# Side-chain swaps in a nanobody against a Nitrosopumilus output domain-containing protein

The target was a Nitrosopumilus output domain-containing protein from Nitrososphaerota.

Target sequence: MYVDKKQVMKALTNFAIEKALLDIGKPVLDKVTNKLQKEYHCYLPDCYEHPEYLDHVLKTVFGSSSSTIVKSIKEQLIENMDDDGICLLVQKIGA

Starting nanobody sequence: QVQLVESGGGLVQPGGSLRLSCAASGFTISNVLLIWVRQAPGKGPEWIAYIHENRYAFRDDSTKGRFTISRDNAKNTLYLQMTSLKPEDTALYYCARVLRSKKGKVYRGPGTQVTVSS

Predicted starting complex, target first:
Amino acid sequence: MYVDKKQVMKALTNFAIEKALLDIGKPVLDKVTNKLQKEYHCYLPDCYEHPEYLDHVLKTVFGSSSSTIVKSIKEQLIENMDDDGICLLVQKIGA
Amino acid sequence: QVQLVESGGGLVQPGGSLRLSCAASGFTISNVLLIWVRQAPGKGPEWIAYIHENRYAFRDDSTKGRFTISRDNAKNTLYLQMTSLKPEDTALYYCARVLRSKKGKVYRGPGTQVTVSS
Repeated sequence: MYVDKKQVMKALTNFAIEKALLDIGKPVLDKVTNKLQKEYHCYLPDCYEHPEYLDHVLKTVFGSSSSTIVKSIKEQLIENMDDDGICLLVQKIGA
Repeated sequence: QVQLVESGGGLVQPGGSLRLSCAASGFTISNVLLIWVRQAPGKGPEWIAYIHENRYAFRDDSTKGRFTISRDNAKNTLYLQMTSLKPEDTALYYCARVLRSKKGKVYRGPGTQVTVSS
């Protein structure tokens, strides 16, 4: 039976983003998820495959304050950086 | 030794309900990110839901109103309660945890088959 890490890493990505935004408040999470849906027709876990979408939306919604959110997301992901997709996500957001 | 063992699958008619269990051993589930994943015949796997502490999320609306994720810390067991089952829910269902170790290794169980058919 094949173990597909990709789906689990997408779930981890969703968790990392959701936790960072919910720590601020539900309206903030809703603003980011709505922007992703409207601009890119995607959901939080899709940011694993499209880190540029997350980067753009965070910068658009938070401007210069996006660095704090990015730091919080990265803290949830740092121990899984040996996954190529997580590594790229961590490198791309806030760049 | 970390183990996850799923149970509770089976054959059910459309509209029916099943409760899947994922019994964990070798670790305590109360503060670990746990994920339900399914793989339908001929399709790639898809994650369904996760739970961590008191928070949970579902991947999309197709399952959100019909499935409930929960855990029982005393039994060290994760649950997926499924209702209003449809033929497209037919899949192998398994639970997984992400190790916060090198290489991002994933532990998963062997899965339990759910078949929704008349």

All structures and binding outcomes here were computed, and none was tested experimentally.

## Design 1

When introduced into the starting binder, Y50→V + R55→F + K102→R (numbered sequentially along the chain) was predicted to impair binding. In the binder's CDR2, Y50 had rested against target A11, N14 and F15, hydrogen bonding to N14, E18 and the F15 backbone. Binder R55 had lain against target L22 and formed a salt bridge with D23, while K102 in CDR3 had no stable partner.

The variant could not be placed reliably, so I could only infer that losing those polar interactions hurt. The starting design remained the reference, the best so far and the basis for further swaps.

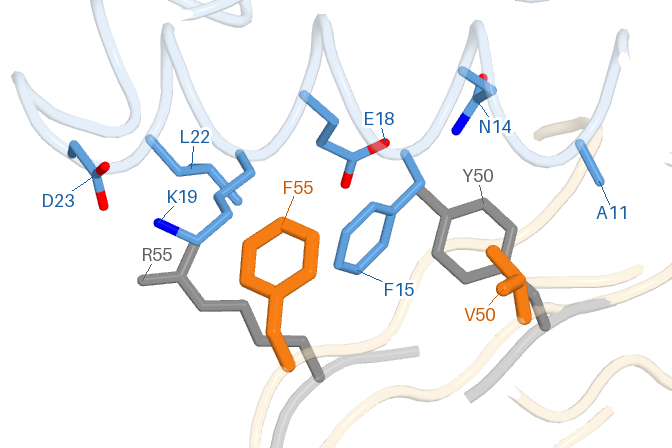
Y50→V and R55→F near target N14, F15, E18, L22 and D23, with old side chains gray, new ones orange and target residues blue. Only one of the repeated predictions is pictured each time, with dashes for its possible hydrogen bonds; a bond that most other predictions lack is treated as absent in the text.

## Design 2

The binder was given Y50→V + H52→F, and the outcome was a large decline in predicted binding. Both original rings had leaned on target F15, and the model found no convincing arrangement without them. Valine has neither the reach nor the hydroxyl of tyrosine, a plausible cost, though the swap at 52 may have contributed too.

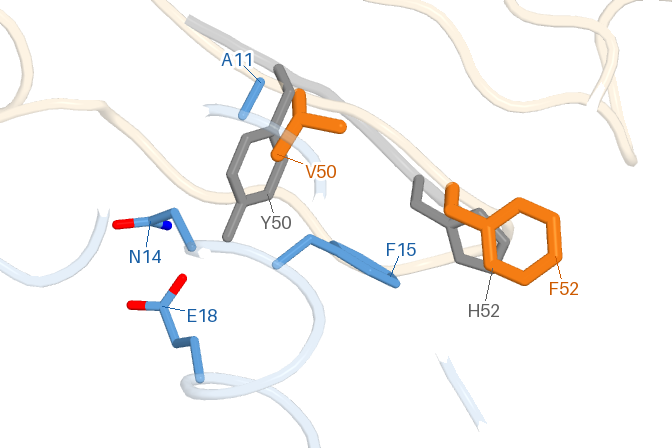
Y50→V and H52→F beside target A11, N14, F15 and E18.

## Design 3

It seemed that L33→F + G104→V left predicted affinity about where it was. In CDR1, F33 kept the leucine's contacts with target L12 and F15 and added A11. In CDR3, V104 met target M9, but the glycine's backbone hydrogen bond to target D82 was gone.

Elsewhere, binder W47 reached target K10 and binder D60 and D61 reached target Y43, while binder I35 left target V8 and A11. Gains and losses may have cancelled, and neither swap was kept.

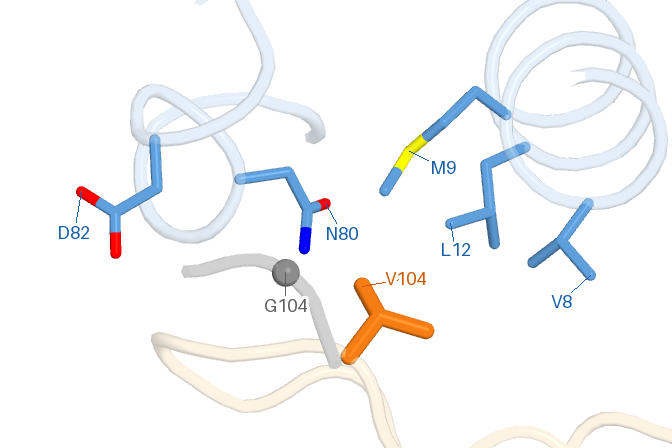
G104→V with target V8, M9, L12, N80 and D82.

## Design 4

The binder carrying L33→F + R55→Y + G104→L far outperformed the reference in modelled binding. Its F33 again covered target A11, L12 and F15. Binder Y55 traded the salt bridge to target D23 for a hydrogen bond and spread its ring across F15 and K19 as well as L22. Binder L104 gave up the backbone bond to target D82 and settled against K5, V8 and M9, and framework D61 gained a hydrogen bond to target Y43.

Design 3 had also contained F33, so the difference pointed to Y55, the longer side chain at 104, or both, probably through burial of more nonpolar helix surface. This design became the reference.

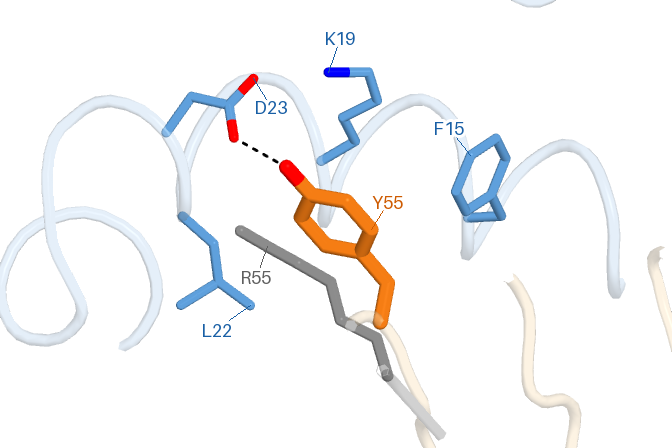
R55→Y with target F15, K19, L22 and D23.

## Design 5

In the computational screen, Y50→F + H52→Y + R100→D was predicted to weaken binding sharply. Binder F50 still lay against target N14 and F15 but lacked the hydroxyl that had bonded to E18, and binder Y52 kept the histidine's contact with F15. In CDR3, R100 had stretched along target L12 and hydrogen bonded to Q76, whereas the short, acidic aspartate held on to nothing. The losses at 50 and 100 seemed the likeliest causes.

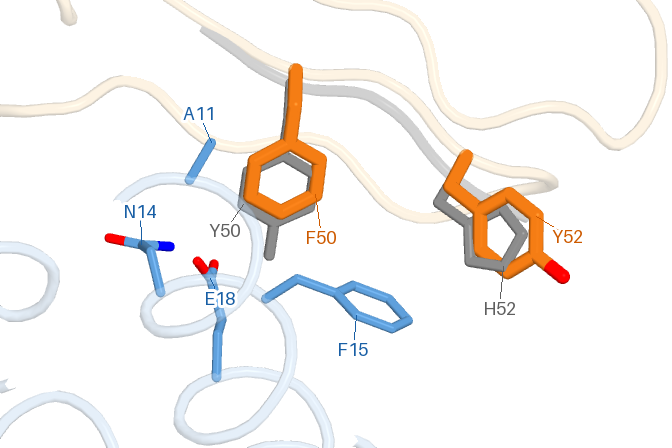
Y50→F and H52→Y near target A11, N14, F15 and E18.

## Design 6

Introducing F33→V + Y50→T + A57→N severely impaired predicted binding. Binder F33 and Y50 had together covered the target helix at A11, L12, N14 and F15, while binder A57 had only grazed target N14 and E18. No dependable model of the complex emerged. Short, branched side chains presumably could not fill the space left by the rings.

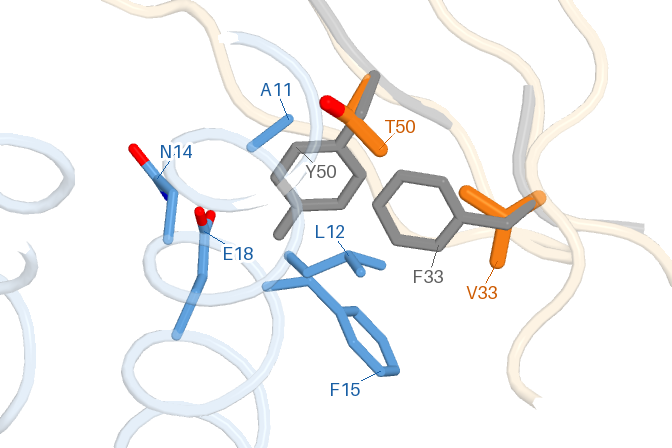
Y50→T and F33→V, laid onto the earlier design's pose, with target A11, L12, N14, F15 and E18.

## Design 7

The swaps were A57→L + S101→K, and the computed result was a steep fall in binding. Binder L57 pressed against target N14 and E18, which alanine had hardly reached. Binder S101 had made a backbone hydrogen bond to target N80, but the lysine merely brushed E79 and N80. That lost bond could have been responsible, as could a greasy side chain crowding the polar partners of binder Y50.

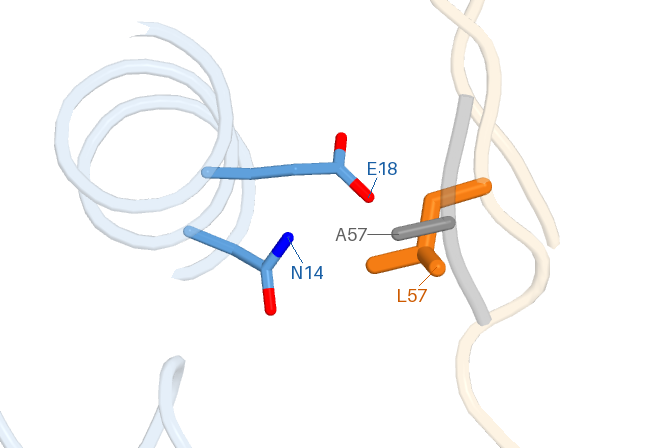
A57→L beside target N14 and E18.

## Design 8

It appeared that L34→M + K105→Q left predicted affinity higher. Neither binder position, in CDR1 and CDR3 respectively, made a lasting contact with the target before or after, so the contacts did not explain the gain. An indirect effect on loop shape or overall charge was conceivable. Both swaps were carried forward in the new reference.

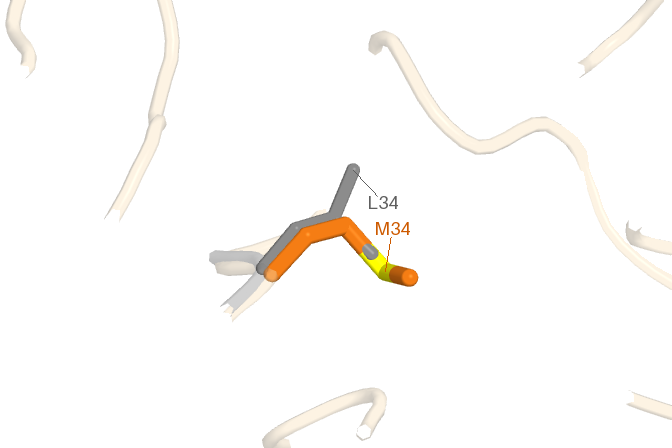
L34→M, with no target residue close enough to be drawn.

## Design 9

With R59→E + R100→N + L104→Y, the binder fell far short of the reference in modelled binding. Its R59 had sat near the like-charged target K10, so glutamate might have looked attractive. However, the other swaps replaced the arginine spanning target L12 and Q76 and the leucine resting on target V8 and M9. The variant's position on the target was uncertain, and the effects could not be separated.

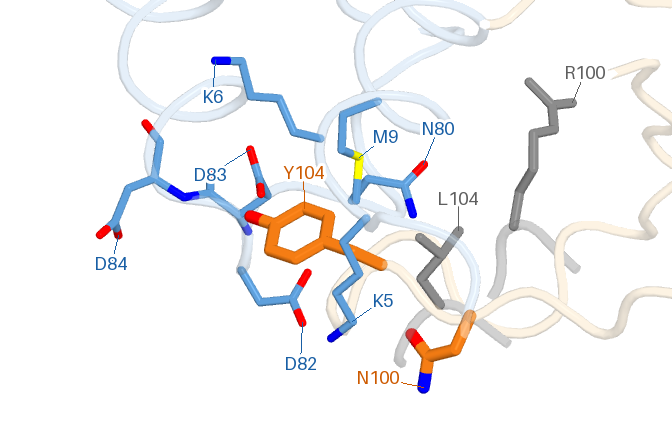
L104→Y and R100→N, laid onto the earlier design's pose, near target K5, M9, N80 and D82.

## Design 10

The calculations predicted much weaker binding for F33→L + Y55→I + R59→K. Back as leucine, binder residue 33 only skimmed target L12. Binder I55 retained the tyrosine's contacts with target F15, K19 and L22 but could not hydrogen bond to D23, and binder K59 lay loosely by target Y43 and P45. Although leucine had packed adequately in the starting design, this suggested that the ring at 33 or the hydroxyl at 55 mattered here.

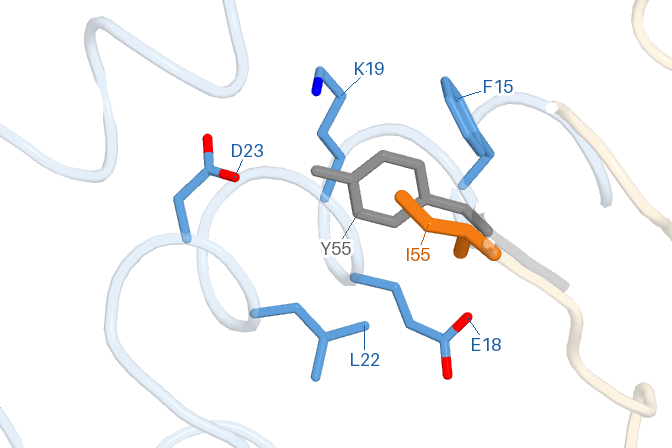
Y55→I with target F15, E18, K19, L22 and D23.

## Design 11

Once placed in the reference, S101→T + K102→R + L104→D greatly impaired computed binding. Binder S101 and K102 had made glancing contacts with the target loop around E79, and binder L104 had covered target V8 and M9. None of the replacements engaged the target consistently. I suspected the aspartate most, since burying a carboxylate against valine and methionine is costly.

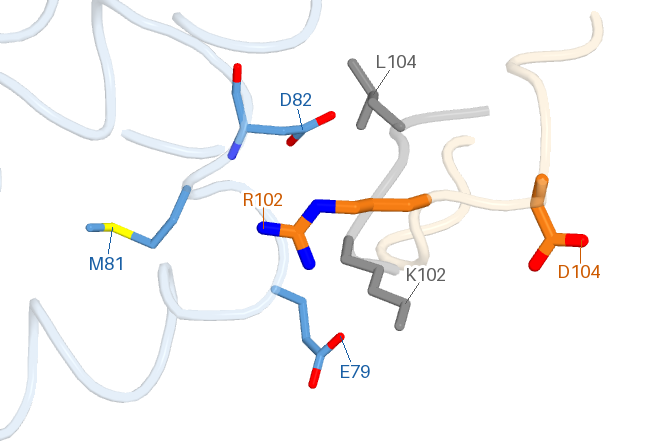
L104→D and K102→R, with the old binder laid onto the new pose, near target E79, M81 and D82.

## Design 12

CDR1 received F33→V + I35→V, and the outcome was a large drop in expected binding. Binder F33 had sat on target A11, L12 and F15, with binder I35 just within reach of target V8 and A11. The model gave no trustworthy placement for the variant. Shrinking both side chains probably left this hydrophobic patch poorly covered.

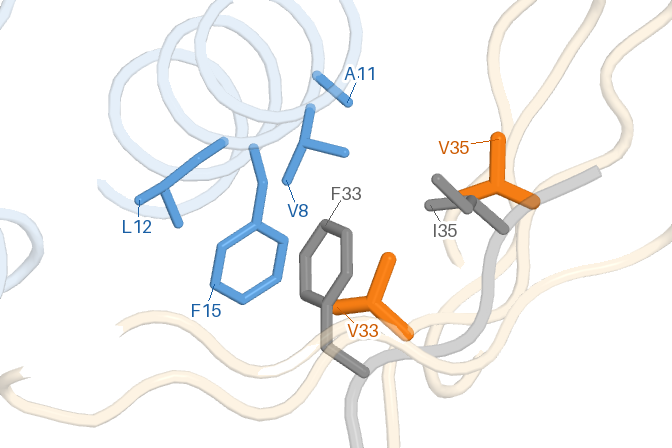
F33→V and I35→V facing target V8, A11, L12 and F15.

## Design 13

It seemed that H52→E + Y56→E left modelled affinity far lower. Binder H52 had touched target F15, and binder Y56 had been at the fringe of target E18. Neither glutamate found a steady partner, and the whole binder shifted, separating its R100 from target Q76, its V106 from target V8 and its R108 from target M1. Negative charge beside a phenyl ring and an acidic side chain was plausibly the trigger.

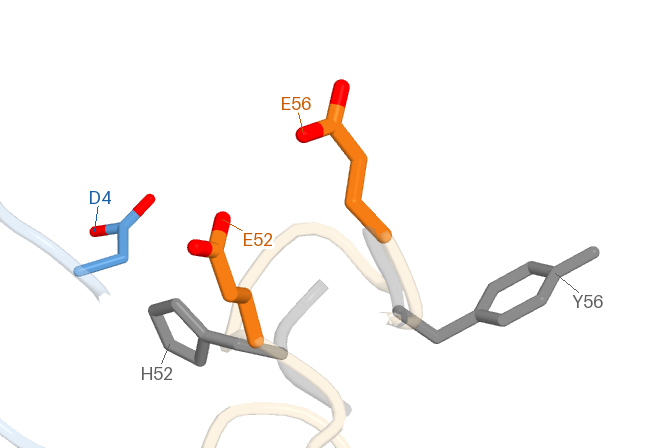
H52→E and Y56→E, with the old binder laid onto the new pose, and target D4.

## Design 14

In the screen, Y55→H + R100→Y was predicted to weaken binding substantially. The smaller H55 kept target F15 but lost K19, L22 and the bond to D23. Binder Y100 still lay on target L12, with a backbone hydrogen bond to N80 in place of the arginine's bond to Q76. Binder Y50 also lost its bond to target E18. The new interaction apparently could not offset these losses.

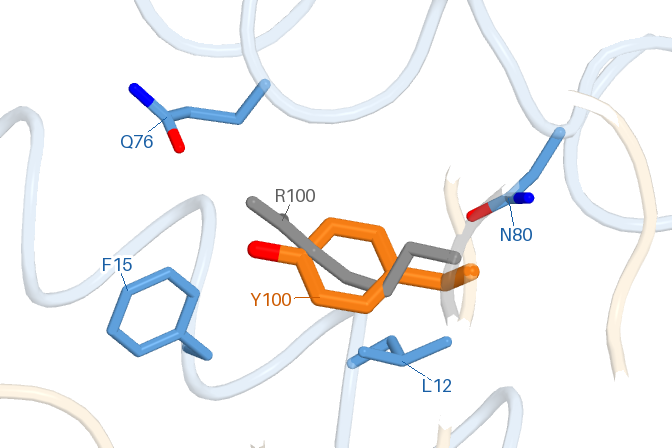
R100→Y among target L12, F15, Q76 and N80.

## Design 15

When built into the binder, Y55→H + F58→L + R59→H strongly impaired predicted binding. This time H55 reached target F15 and K19 but again missed L22 and D23. Binder residue 58 lost its marginal contact with target N14, and binder H59 only grazed target P45. Any relief of repulsion from target K10 seemed to be outweighed, perhaps by the shorter reach at 55.

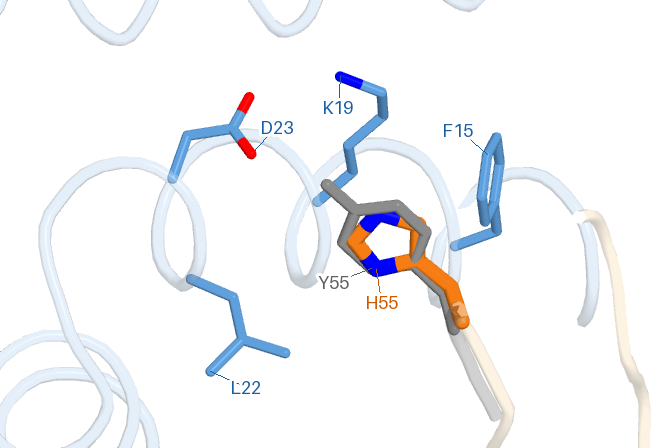
Y55→H with target F15, K19, L22 and D23.

## Design 16

The change was R59→I + R100→H, and computed binding declined steeply. The arginines had sat near target K10 and across target L12 and Q76, respectively, and the variant's binding mode was unresolved. Like aspartate, asparagine and tyrosine at binder position 100, histidine may have lacked the long, flexible stem and polar tip needed to serve both L12 and Q76.

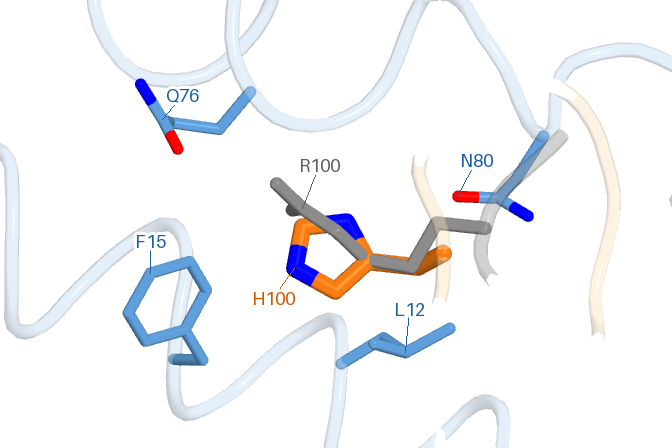
R100→H near target L12, F15, Q76 and N80.

## Design 17

It appeared that Y50→H + R59→M left expected affinity much lower. The model could not settle on a complex, so the new contacts were unknown. Histidine was probably too short to lie on target N14 and F15 while reaching E18, as binder Y50 had. Removing the positive charge near target K10 again brought no rescue.

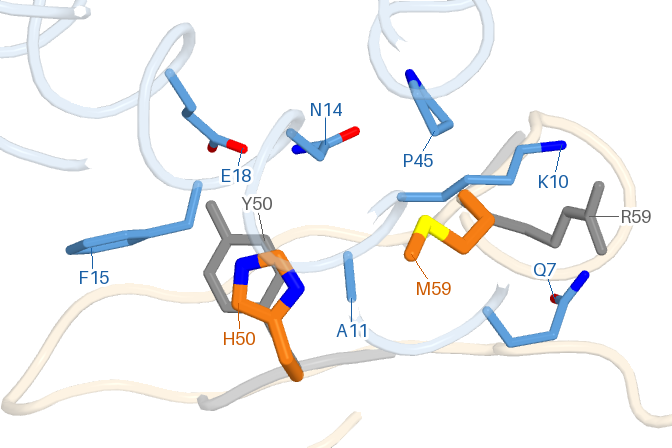
Y50→H and R59→M, laid onto the earlier design's pose, near target K10, N14, F15 and E18.

## Design 18

The binder bearing F33→V + V98→I underperformed the reference in predicted binding by a wide margin. In CDR3, I98 kept target V8 and added L12, but binder V33 lost target A11 and F15 and scarcely met L12. A little extra bulk at 98 apparently could not stand in for the missing ring.

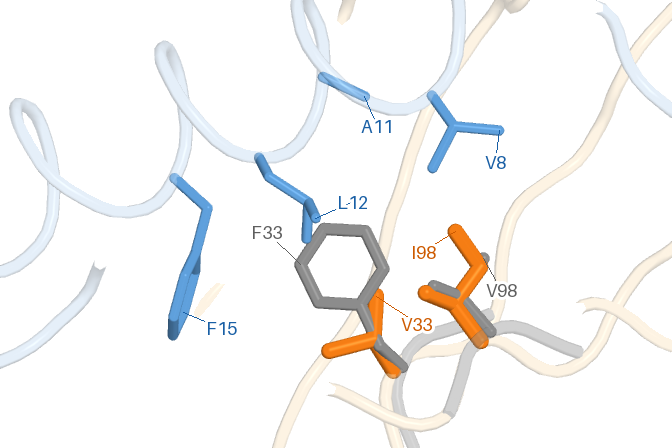
V98→I and F33→V with target V8, A11, L12 and F15.

## The best design

Design 8 finished best, with far stronger predicted binding than the start and a confidently modelled interface. It carried L33→F + L34→M + R55→Y + G104→L + K105→Q.

Final sequence: QVQLVESGGGLVQPGGSLRLSCAASGFTISNVFMIWVRQAPGKGPEWIAYIHENYYAFRDDSTKGRFTISRDNAKNTLYLQMTSLKPEDTALYYCARVLRSKKLQVYRGPGTQVTVSS

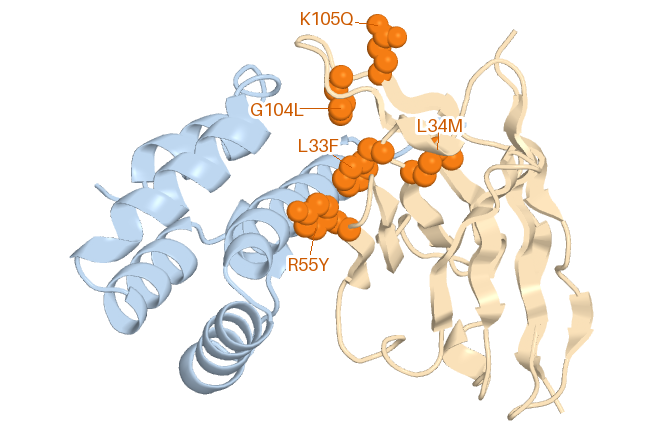
The final complex, with the target pale blue, the binder pale orange and side chains that differ from the start as orange spheres.

## What this target wanted from a binder

Because swaps always came in groups, the preferences at single positions remained inferences. The predictions favored a cluster of binder rings around target F15: F33, also covering target A11 and L12, H52 alongside, and tyrosines at 50 and 55 whose hydroxyls could reach target E18 and D23.

In CDR3 they favored leucine at 104 against target V8 and M9, and arginine at 100 spanning target L12 and Q76. Binder V98 and V106 added nonpolar contact at target V8, while framework W47 and D61, never varied, hydrogen bonded to target Q7 and Y43. Binder M34 and Q105 were favored as a pair without engaging the target.

The predictions argued against shrinking the rings, dropping the tyrosine hydroxyls, replacing R100, or putting acidic side chains at binder positions 52, 56 and 104. They also gave no support to filling the space at 57 with leucine or replacing R59, despite its nearness to target K10. Overall, they favored broad nonpolar cover of the target's helical surface, with hydrogen bonds preserved at its edges.